User: The target is uracil-DNA glycosylase from Paenibacillus, a repair enzyme that removes uracil from DNA. Where does this 82-residue minibinder sit on it?

Target: MSQTQQQIREFVAGVQAYVSPVNVINPWRDYVAGYDIGPEAVKIRCEHLVRYLEPRMSKARYIFIAEAVGYQGARFSGVPLTSERMVTGNHSLVNHQMIFAGDPGVRTSLANIAKPNRSQALYGFAEPTASIIWGEVLSSSRWKPTDFIFWNIYPFHPYQSAENRMTNRTPTLAELEDGVVFARQLMQLNPDAQIVAIGRKSADTLSSHLIKNHHVPHPANGRAVQFQKAVRSII

Starting binder: SIIEAIEEMMEALRKVIFKLEYEMAFEYAQNNGGGDDDDDDDDDDDDNDEAQEMYNKFDEMIYVLQQMLDALEAMMKAIEKS

Modelled complex:
């Protein structure tokens, strides 16, 4: 196993070790009956994350750090800012080979939880924000997709309540503080990378820890055009 | 030929699906119902059901188009074997 492969596995093991607080799912540790395909879902998501990092770790030129994991994204895909539809080879814009080499990833959500949405039940969850962020990376003539690592300042999935697990809530200040260690580790492993903070909560948390970053607006909440312009001025 | 016609239909469908996936995601994000909350730690993302329902309706269109594309691909394979 190469030094980089060992570093990736140690990083992912650290992420797996995080014990979820109330109303948080750690996609790389937690199996949730009725939502995940089975206990193997955790291993599959970890494999997706390891495979995603392999062509990127130590070499990334940019780390994009958003707010938190969503159920449409890394909760089931295991890859930050990346939907199940993308990892499974069912997305027309983002080919799974842009994410990682080899075979498509494996769906970890139960198809039944996407009902009545037939598209998501058959092809996996879609995430509109991920499509926009990937779109900017893919439109670059200067950089390859593997020059970027996507992350979240709180790298776990906060949801409203046990009855509303298919929701996304804003992380608390305590949760944001818990997450900073993982962003710092990722930066240390990628010494040539510049940090792009997507959204105010990511930017403010990074800045409060004296981590240099380029703040761009999150594309949601009517700011997709502003996001695109800001990113294009940086990369 | 029949094969050329099917290939042209498949290419047209791929272009439509590509456009729908990207532009619908853009329109969803651009028109997402959250207010201006730059100075607020709480935002509106925890219950944006209307925007998600709109995206789901467009995603259903993608489902139908993808089913058509899959059927044409199966037809091409069947013709190529005959």
């Amino acid at each position: 196993m190469s030094q980089t492969q060992q570093q990736i596995r140690e990083f992912v093991a650290g992420v797996q070790a995080y014990v979820s607080p109330v109303n948080v799912i750690n996609p790389w540790r937690d199996y949730v009956a009725g939502y995940d395909i089975g206990p193997e879902a955790v291993k599959i998501r970890c494999e997706h994350l390891v495979r995603y990092l392999e062509p990127r770790m130590s070499k990334a030129r940019y780390i994009f750090i958003a707010e938190a994991v969503g159920y449409q994204g890394a909760r089931f895909s295991g890859v930050p800012l990346t939907s199940e539809r993308m990892v499974t080879g069912n997305h027309s814009l983002v080919n799974h080979q842009m994410i990682f080499a080899g075979d498509p990833g494996v769906r970890t959500s139960l198809a039944n939880i996407a009902k009545p949405n037939r598209s998501q039940a058959l092809y996996g969850f879609a995430e509109p924000t991920a499509s926009i962020i990937w779109g900017e990376v893919l439109s670059s003539s200067r950089w390859k997709p593997t020059d970027f690592i996507f992350w979240n300042i709180y790298p776990f999935h906060p949801y409203q309540s046990a009855e509303n697990r298919m929701t996304n809530r804003t992380p608390t200040l305590a949760e944001l503080e818990d997450g900073v260690v993982f962003a710092r580790q990722l930066m240390q492993l990628n010494p040539d990378a510049q940090i792009v903070a997507i959204g105010r909560k990511s930017a403010d948390t990074l800045s409060s820890h004296l981590i240099k970053n380029h703040h761009v607006p999150h594309p949601a909440n009517g700011r997709a055009v502003q996001f695109q312009k800001a990113v294009r001025s940086i990369i | 030929s029949i094969i050329e016609a099917i290939e042209e239909m498949m290419e047209a469908l791929r272009k439509v699906i590509f456009k729908l996936e990207y532009e619908m995601a853009f329109e969803y994000a651009q028109n997402n119902g959250g207010g201006d909350d730059d100075d607020d730690d709480d935002d509106d993302d925890d219950d944006n059901d209307e925007a998600q329902e709109m995206y789901n309706k467009f995603d259903e269109m993608i489902y139908v188009l993808q089913q058509m594309l899959d059927a044409l691909e199966a037809m091409m394979k069947a013709i190529e074997k005959s």

Reply: Its first helix lies against target S92, L93, P128 and the stretch from N221 to Q228. An aspartate-rich loop leads to the second helix, which meets target R85 and the region from N117 to P128. All structures and binding outcomes here are computed, not measured.

User: Binder D37, in the loop, grazes target N221 and R223. Is D37P expected to keep, gain or lose binding?

Reply: Likely to keep it. Proline rests against target E67 and H218 without evident benefit, so the starting binder remains the working design.

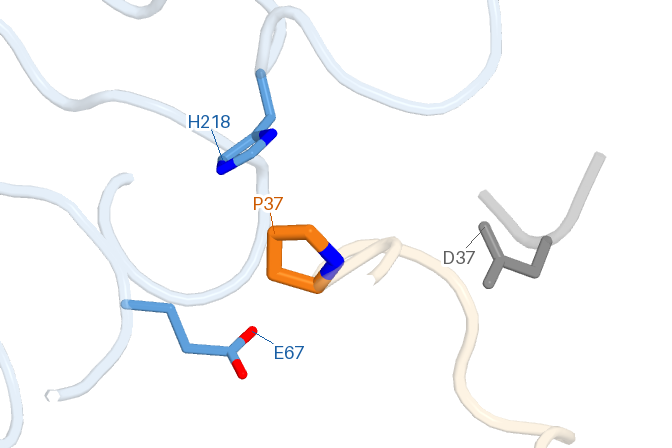
D37P beside target E67 and H218, with the old side chain gray, the new one orange and target residues blue. The close-ups each come from a single predicted structure, whose polar contacts are dashed; only those that persist from model to model count as bonds in the text.

User: Binder D45 has no stable contact. Up, down or flat: how does D45E affect binding?

Reply: Predicted flat, so it is not kept. Glutamate approaches the like-charged target E127, while contacts elsewhere are both gained and lost.

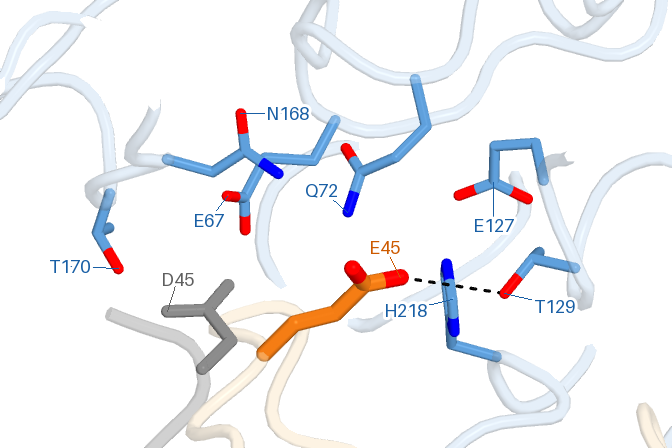
D45E with target E127, T129 and N168.

User: Binder D46 also lacks a steady partner. Does D46N weaken or strengthen the association?

Reply: Neither, as modelled. Asparagine finds no partner either, and D46 stays.

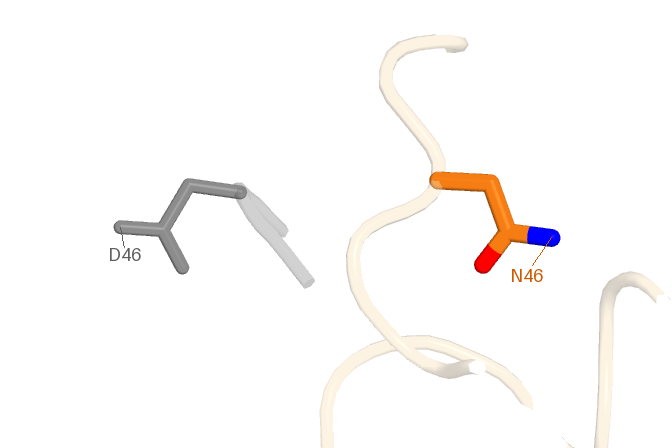
D46N, with no target residue close enough to draw.

User: Binder Q67, in the second helix, hydrogen-bonds to target Y123. What happens with Q67R?

Reply: Predicted binding improves, and Q67R enters the working design. Arginine lies against target L122 while its backbone bonds to Y123. Its long side chain probably helps by covering the leucine.

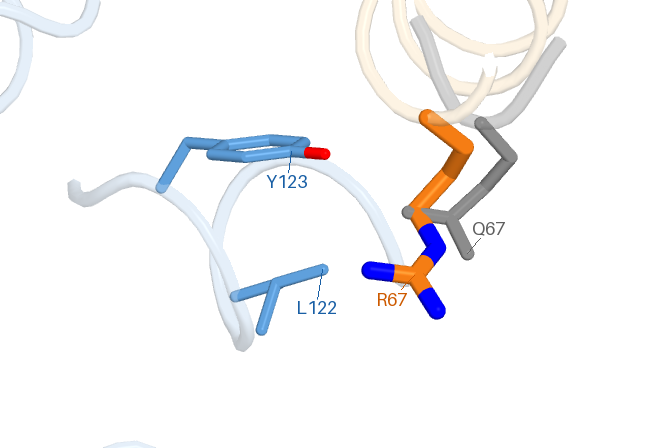
Q67R with target L122 and Y123.

User: Binder F18 touches target S92 and L93, binder E21 bonds to target H91 and S92, and binder Y63 contacts target R118, S119, L122 and Y123. Should we expect improvement from F18Y/E21V/Y63F?

Reply: No, expect a decline. This candidate cannot be placed reliably on the target and is dropped, with no single replacement identifiable as the cause.

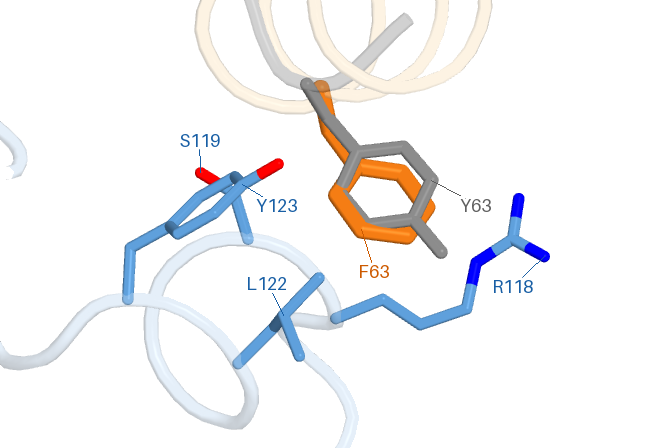
Y63F with target R118, S119, L122 and Y123.

User: Binder N32 rests on target N221. Does N32Q tend to improve or spoil binding?

Reply: It seems to do neither in the prediction, so N32 stays. Glutamine only brushes target A220 and N221, suggesting the original packing matters little.

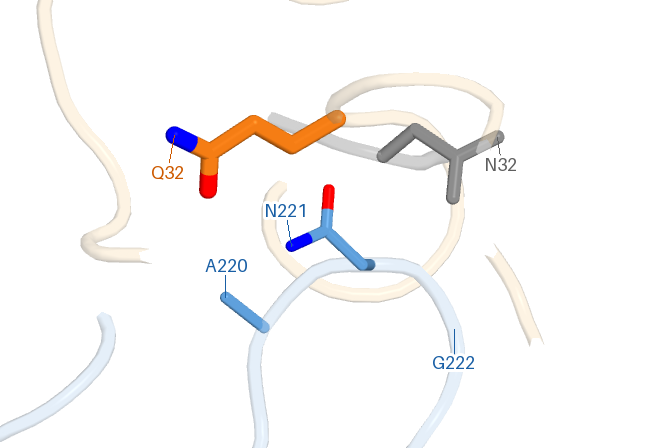
N32Q with target A220, N221 and G222.

User: Binder Y55, in the second helix, sits against target P128. Would Y55F keep, gain or lose binding?

Reply: A large gain is predicted, and it is carried forward. Phenylalanine contacts target Q120, A126 and P128, and binder N56 bonds to target N117. Removing the hydroxyl may let the ring settle onto this largely nonpolar patch.

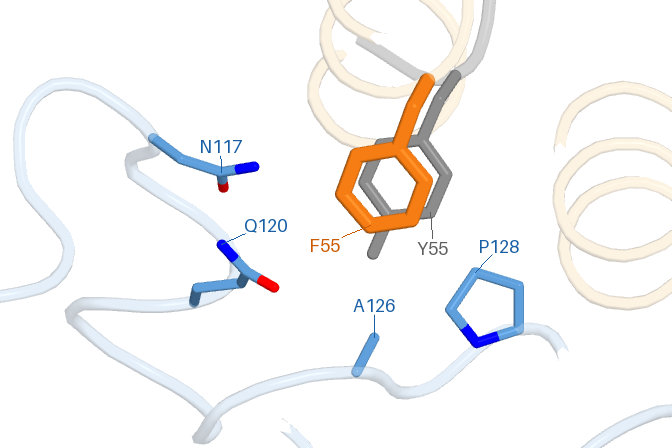
Y55F with target N117, Q120, A126 and P128.

User: Binder D44, in the loop, makes no lasting contact. Up, down or flat for D44E?

Reply: Computed binding is flat. The longer acid still engages nothing, so D44 remains.

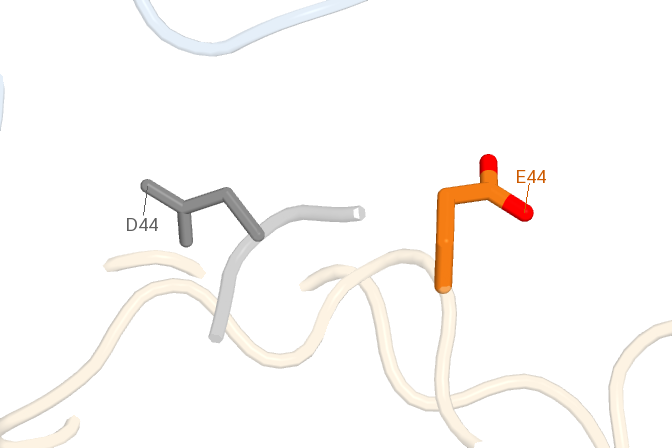
D44E, with no target residue within drawing range.

User: Binder A29, in the first helix, bonds backbone to backbone with target N221 and G222. Does A29E weaken or strengthen the association?

Reply: It is predicted to strengthen it, and joins the working design. Glutamate keeps those bonds, contacts target P128, T129, P219 and A220, and hydrogen-bonds to the side chain and backbone of T129. Filling this space with a polar partner plausibly helps.

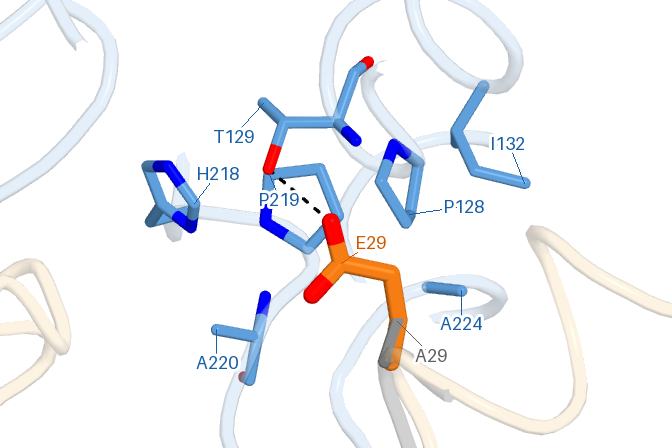
A29E with target P128, T129, P219 and A220.

User: Binder Y22 leans on target L93 and hydrogen-bonds to Q228. What happens if we go with Y22D?

Reply: Predicted binding gets much weaker, so Y22 stays. Aspartate holds no steady contact and the binder shifts, probably because a short acid cannot bridge the tyrosine's two partners.

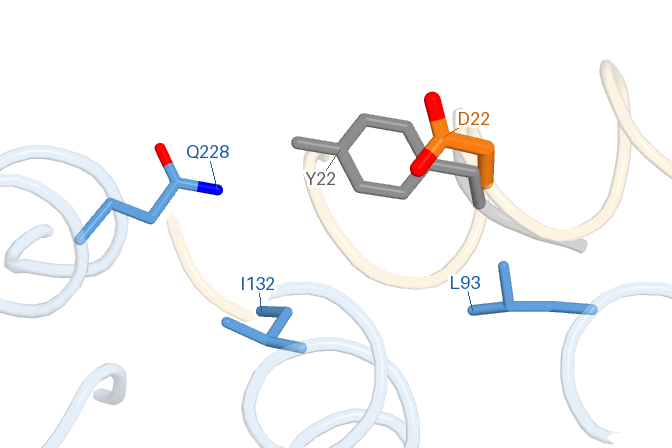
Y22D with target L93, I132 and Q228.

User: Binder E29 now bonds to target T129. Should we expect E29F to improve things?

Reply: No, expect a decline, so it is set aside. Phenylalanine adds packing against target I132 but loses the hydrogen bonds to T129 and N221, apparently a poor exchange.

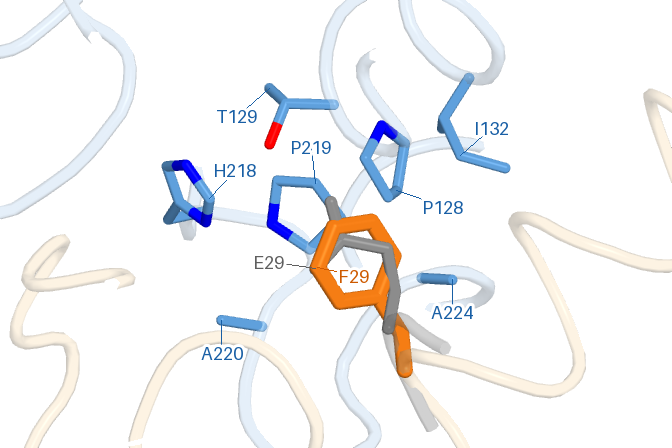
E29F with target P128, T129, I132 and P219.

User: Binder E21 now forms a salt bridge with target R85, binder E29 bonds to target T129, and binder D44 is free. Does E21M/E29K/D44K tend to improve or spoil binding?

Reply: It is predicted to spoil it badly and is discarded. No dependable arrangement emerges. Losing both engaged glutamates could be responsible, though the effects cannot be separated.

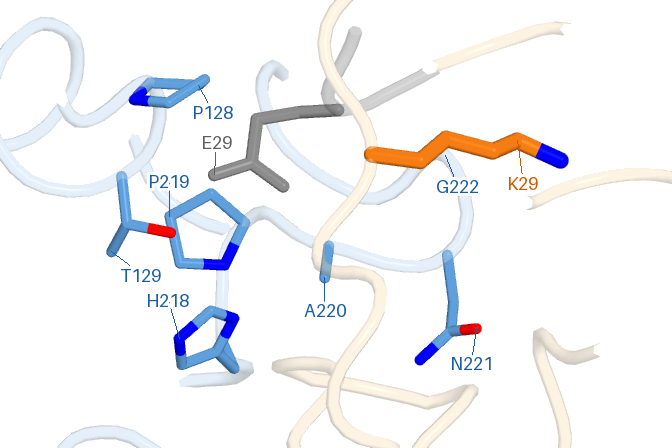
E29K overlaid on the earlier pose, with target P128, T129 and N221.

User: Binder D36 skims target N221. Is D36P expected to keep, gain or lose binding?

Reply: Likely to keep it. Proline makes no stable contact, suggesting this loop position contributes little, and is not adopted.

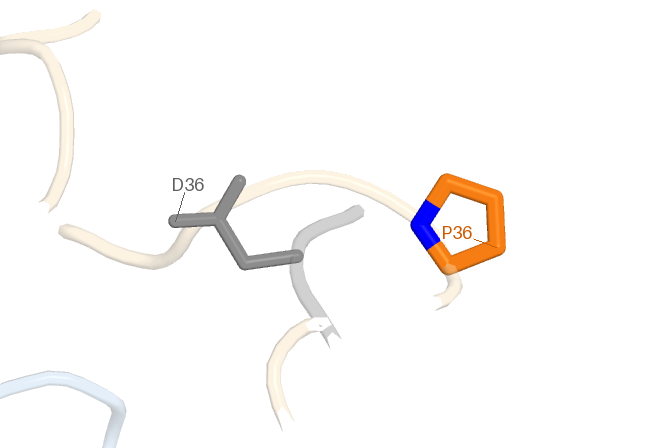
D36P, with no target residue near enough to show.

User: Binder Y63 lies across target R118, S119, L122 and Y123. Up, down or flat for Y63Q?

Reply: Sharply down in the prediction, so Y63 stays. The binder's placement becomes uncertain, perhaps because glutamine cannot supply the ring's broad packing surface.

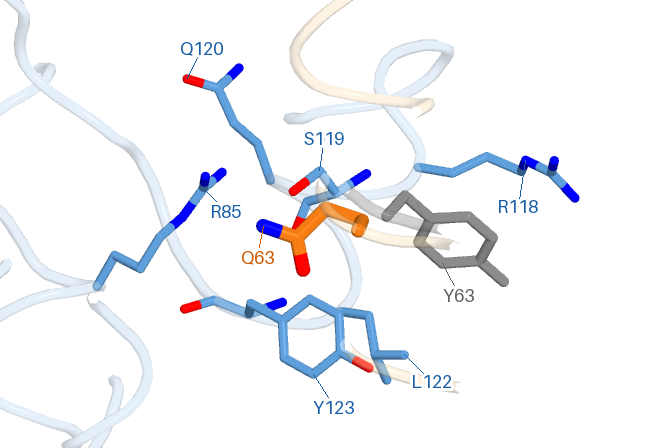
Y63Q overlaid on the earlier pose, with target R118, S119, L122 and Y123.

User: Binder E29 engages target T129, binder D44 is free, and binder D45 grazes target N168 and T170. Does E29W/D44L/D45T weaken or strengthen the association?

Reply: It weakens it, as modelled, and is dropped. Tryptophan still bonds to target T129, N221 and G222, and the other two only brush the surface. Binder F18 loses its packing against target S92, but the contacts give no clear explanation.

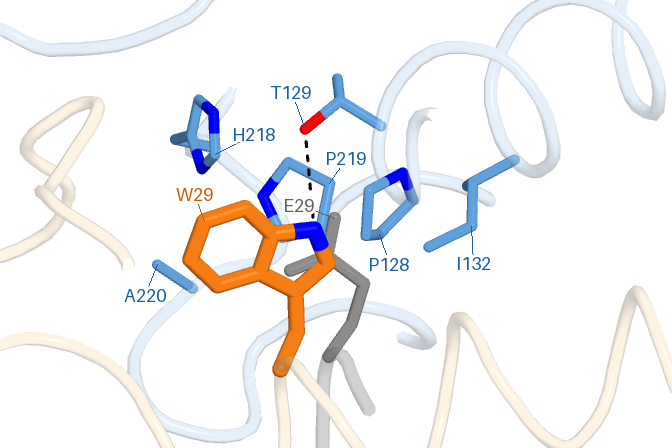
E29W with target P128, T129, H218 and P219.

User: Binder F18 contacts target S92 and L93. What happens with F18I?

Reply: Predicted binding is roughly unchanged, and so the working design stands. Isoleucine touches the same pair, suggesting the ring is dispensable.

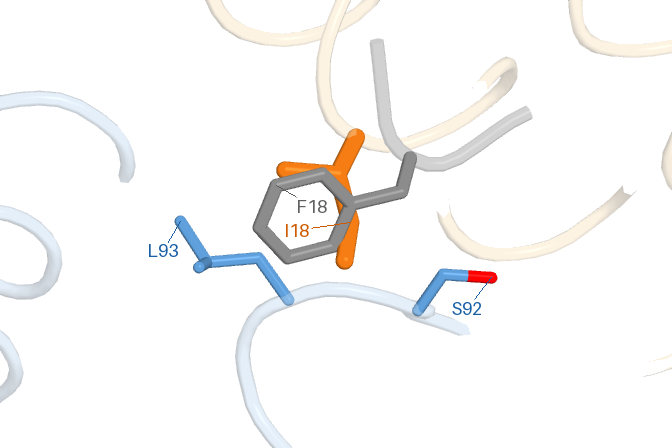
F18I with target S92 and L93.

User: Binder F18 and E29 have those same partners, and binder Q66 rests on target Y123. Should we expect improvement from F18G/E29A/Q66N?

Reply: Yes, improvement is expected, and all three are kept. Glycine scarcely reaches target S92 and L93, alanine retains only the backbone bonds, and asparagine touches target Y123 and bonds to it through its own backbone. Binder R67 also engages target Y123, and binder G33 bonds to target N221. These gains may offset the lost glutamate contacts, but no replacement can be credited alone.

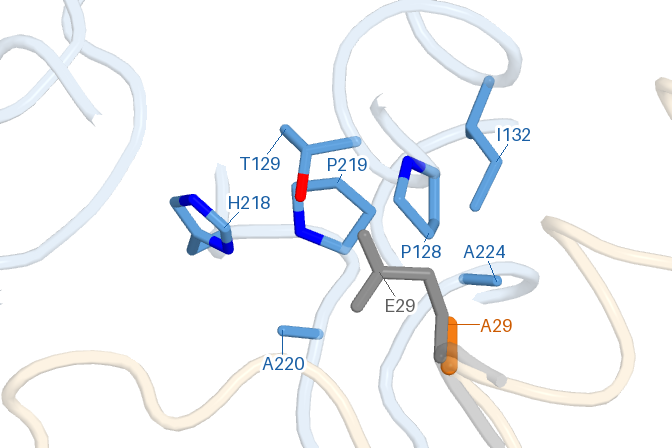
E29A with target P128, T129, P219 and A220.

User: Binder A29 bonds to target N221 and G222, binder D43 is free, and binder D59 pairs with target R85 and bonds to N117 and S119. Does A29F/D43K/D59E tend to improve or spoil binding?

Reply: Neither, by prediction, so it is not adopted. Phenylalanine adds packing but loses the bond to target N221, lysine finds no partner, and glutamate keeps the salt bridge and reaches target Q120. Binder F55 loses contact with target Q120 and A126, so gains and losses may cancel.

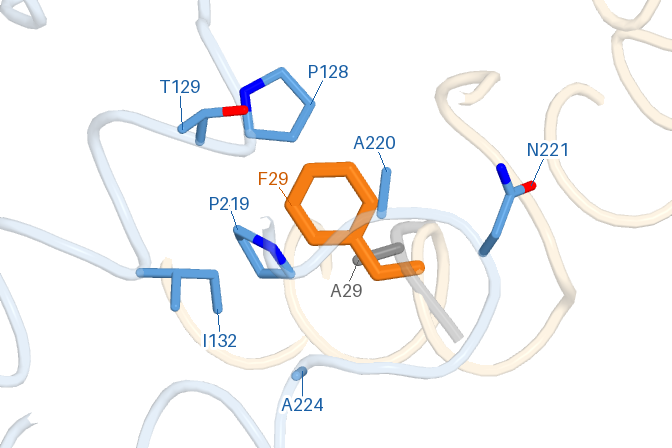
A29F with target P128, T129, I132 and P219.

User: Which design comes out best overall?

Reply: The one carrying F18G/Y55F/Q66N/Q67R, with position 29 back at alanine. It is predicted to bind far better than the start, with a confidently modelled interface.

Final binder: SIIEAIEEMMEALRKVIGKLEYEMAFEYAQNNGGGDDDDDDDDDDDDNDEAQEMFNKFDEMIYVLNRMLDALEAMMKAIEKS

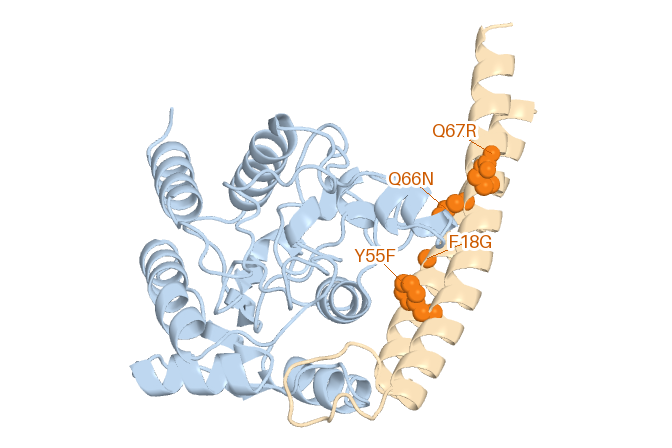
The final complex, with the target pale blue, the binder pale orange and side chains that differ from the start as orange spheres.

User: What does this target want from a binder?

Reply: The predictions favor aromatic side chains at three binder positions: Y22 between target L93 and Q228, F55 on target A126 and P128, and Y63 across target R118 to Y123. Arginine is preferred to glutamine at binder position 67. Binder E21 and D59 pair with target R85, and binder E60 with target R118, though none of these acids is tested alone.

Binder position 29 bonds through its backbone to target N221 and G222. Glutamate helps there as a single replacement, while alanine serves in the best combination. Binder position 18 needs no ring, and single replacements in the acidic stretch change little.

The predictions argue against exchanging binder Y22 or Y63 for smaller polar residues, restoring the hydroxyl at 55, or trading glutamate at 29 for a bulky aromatic.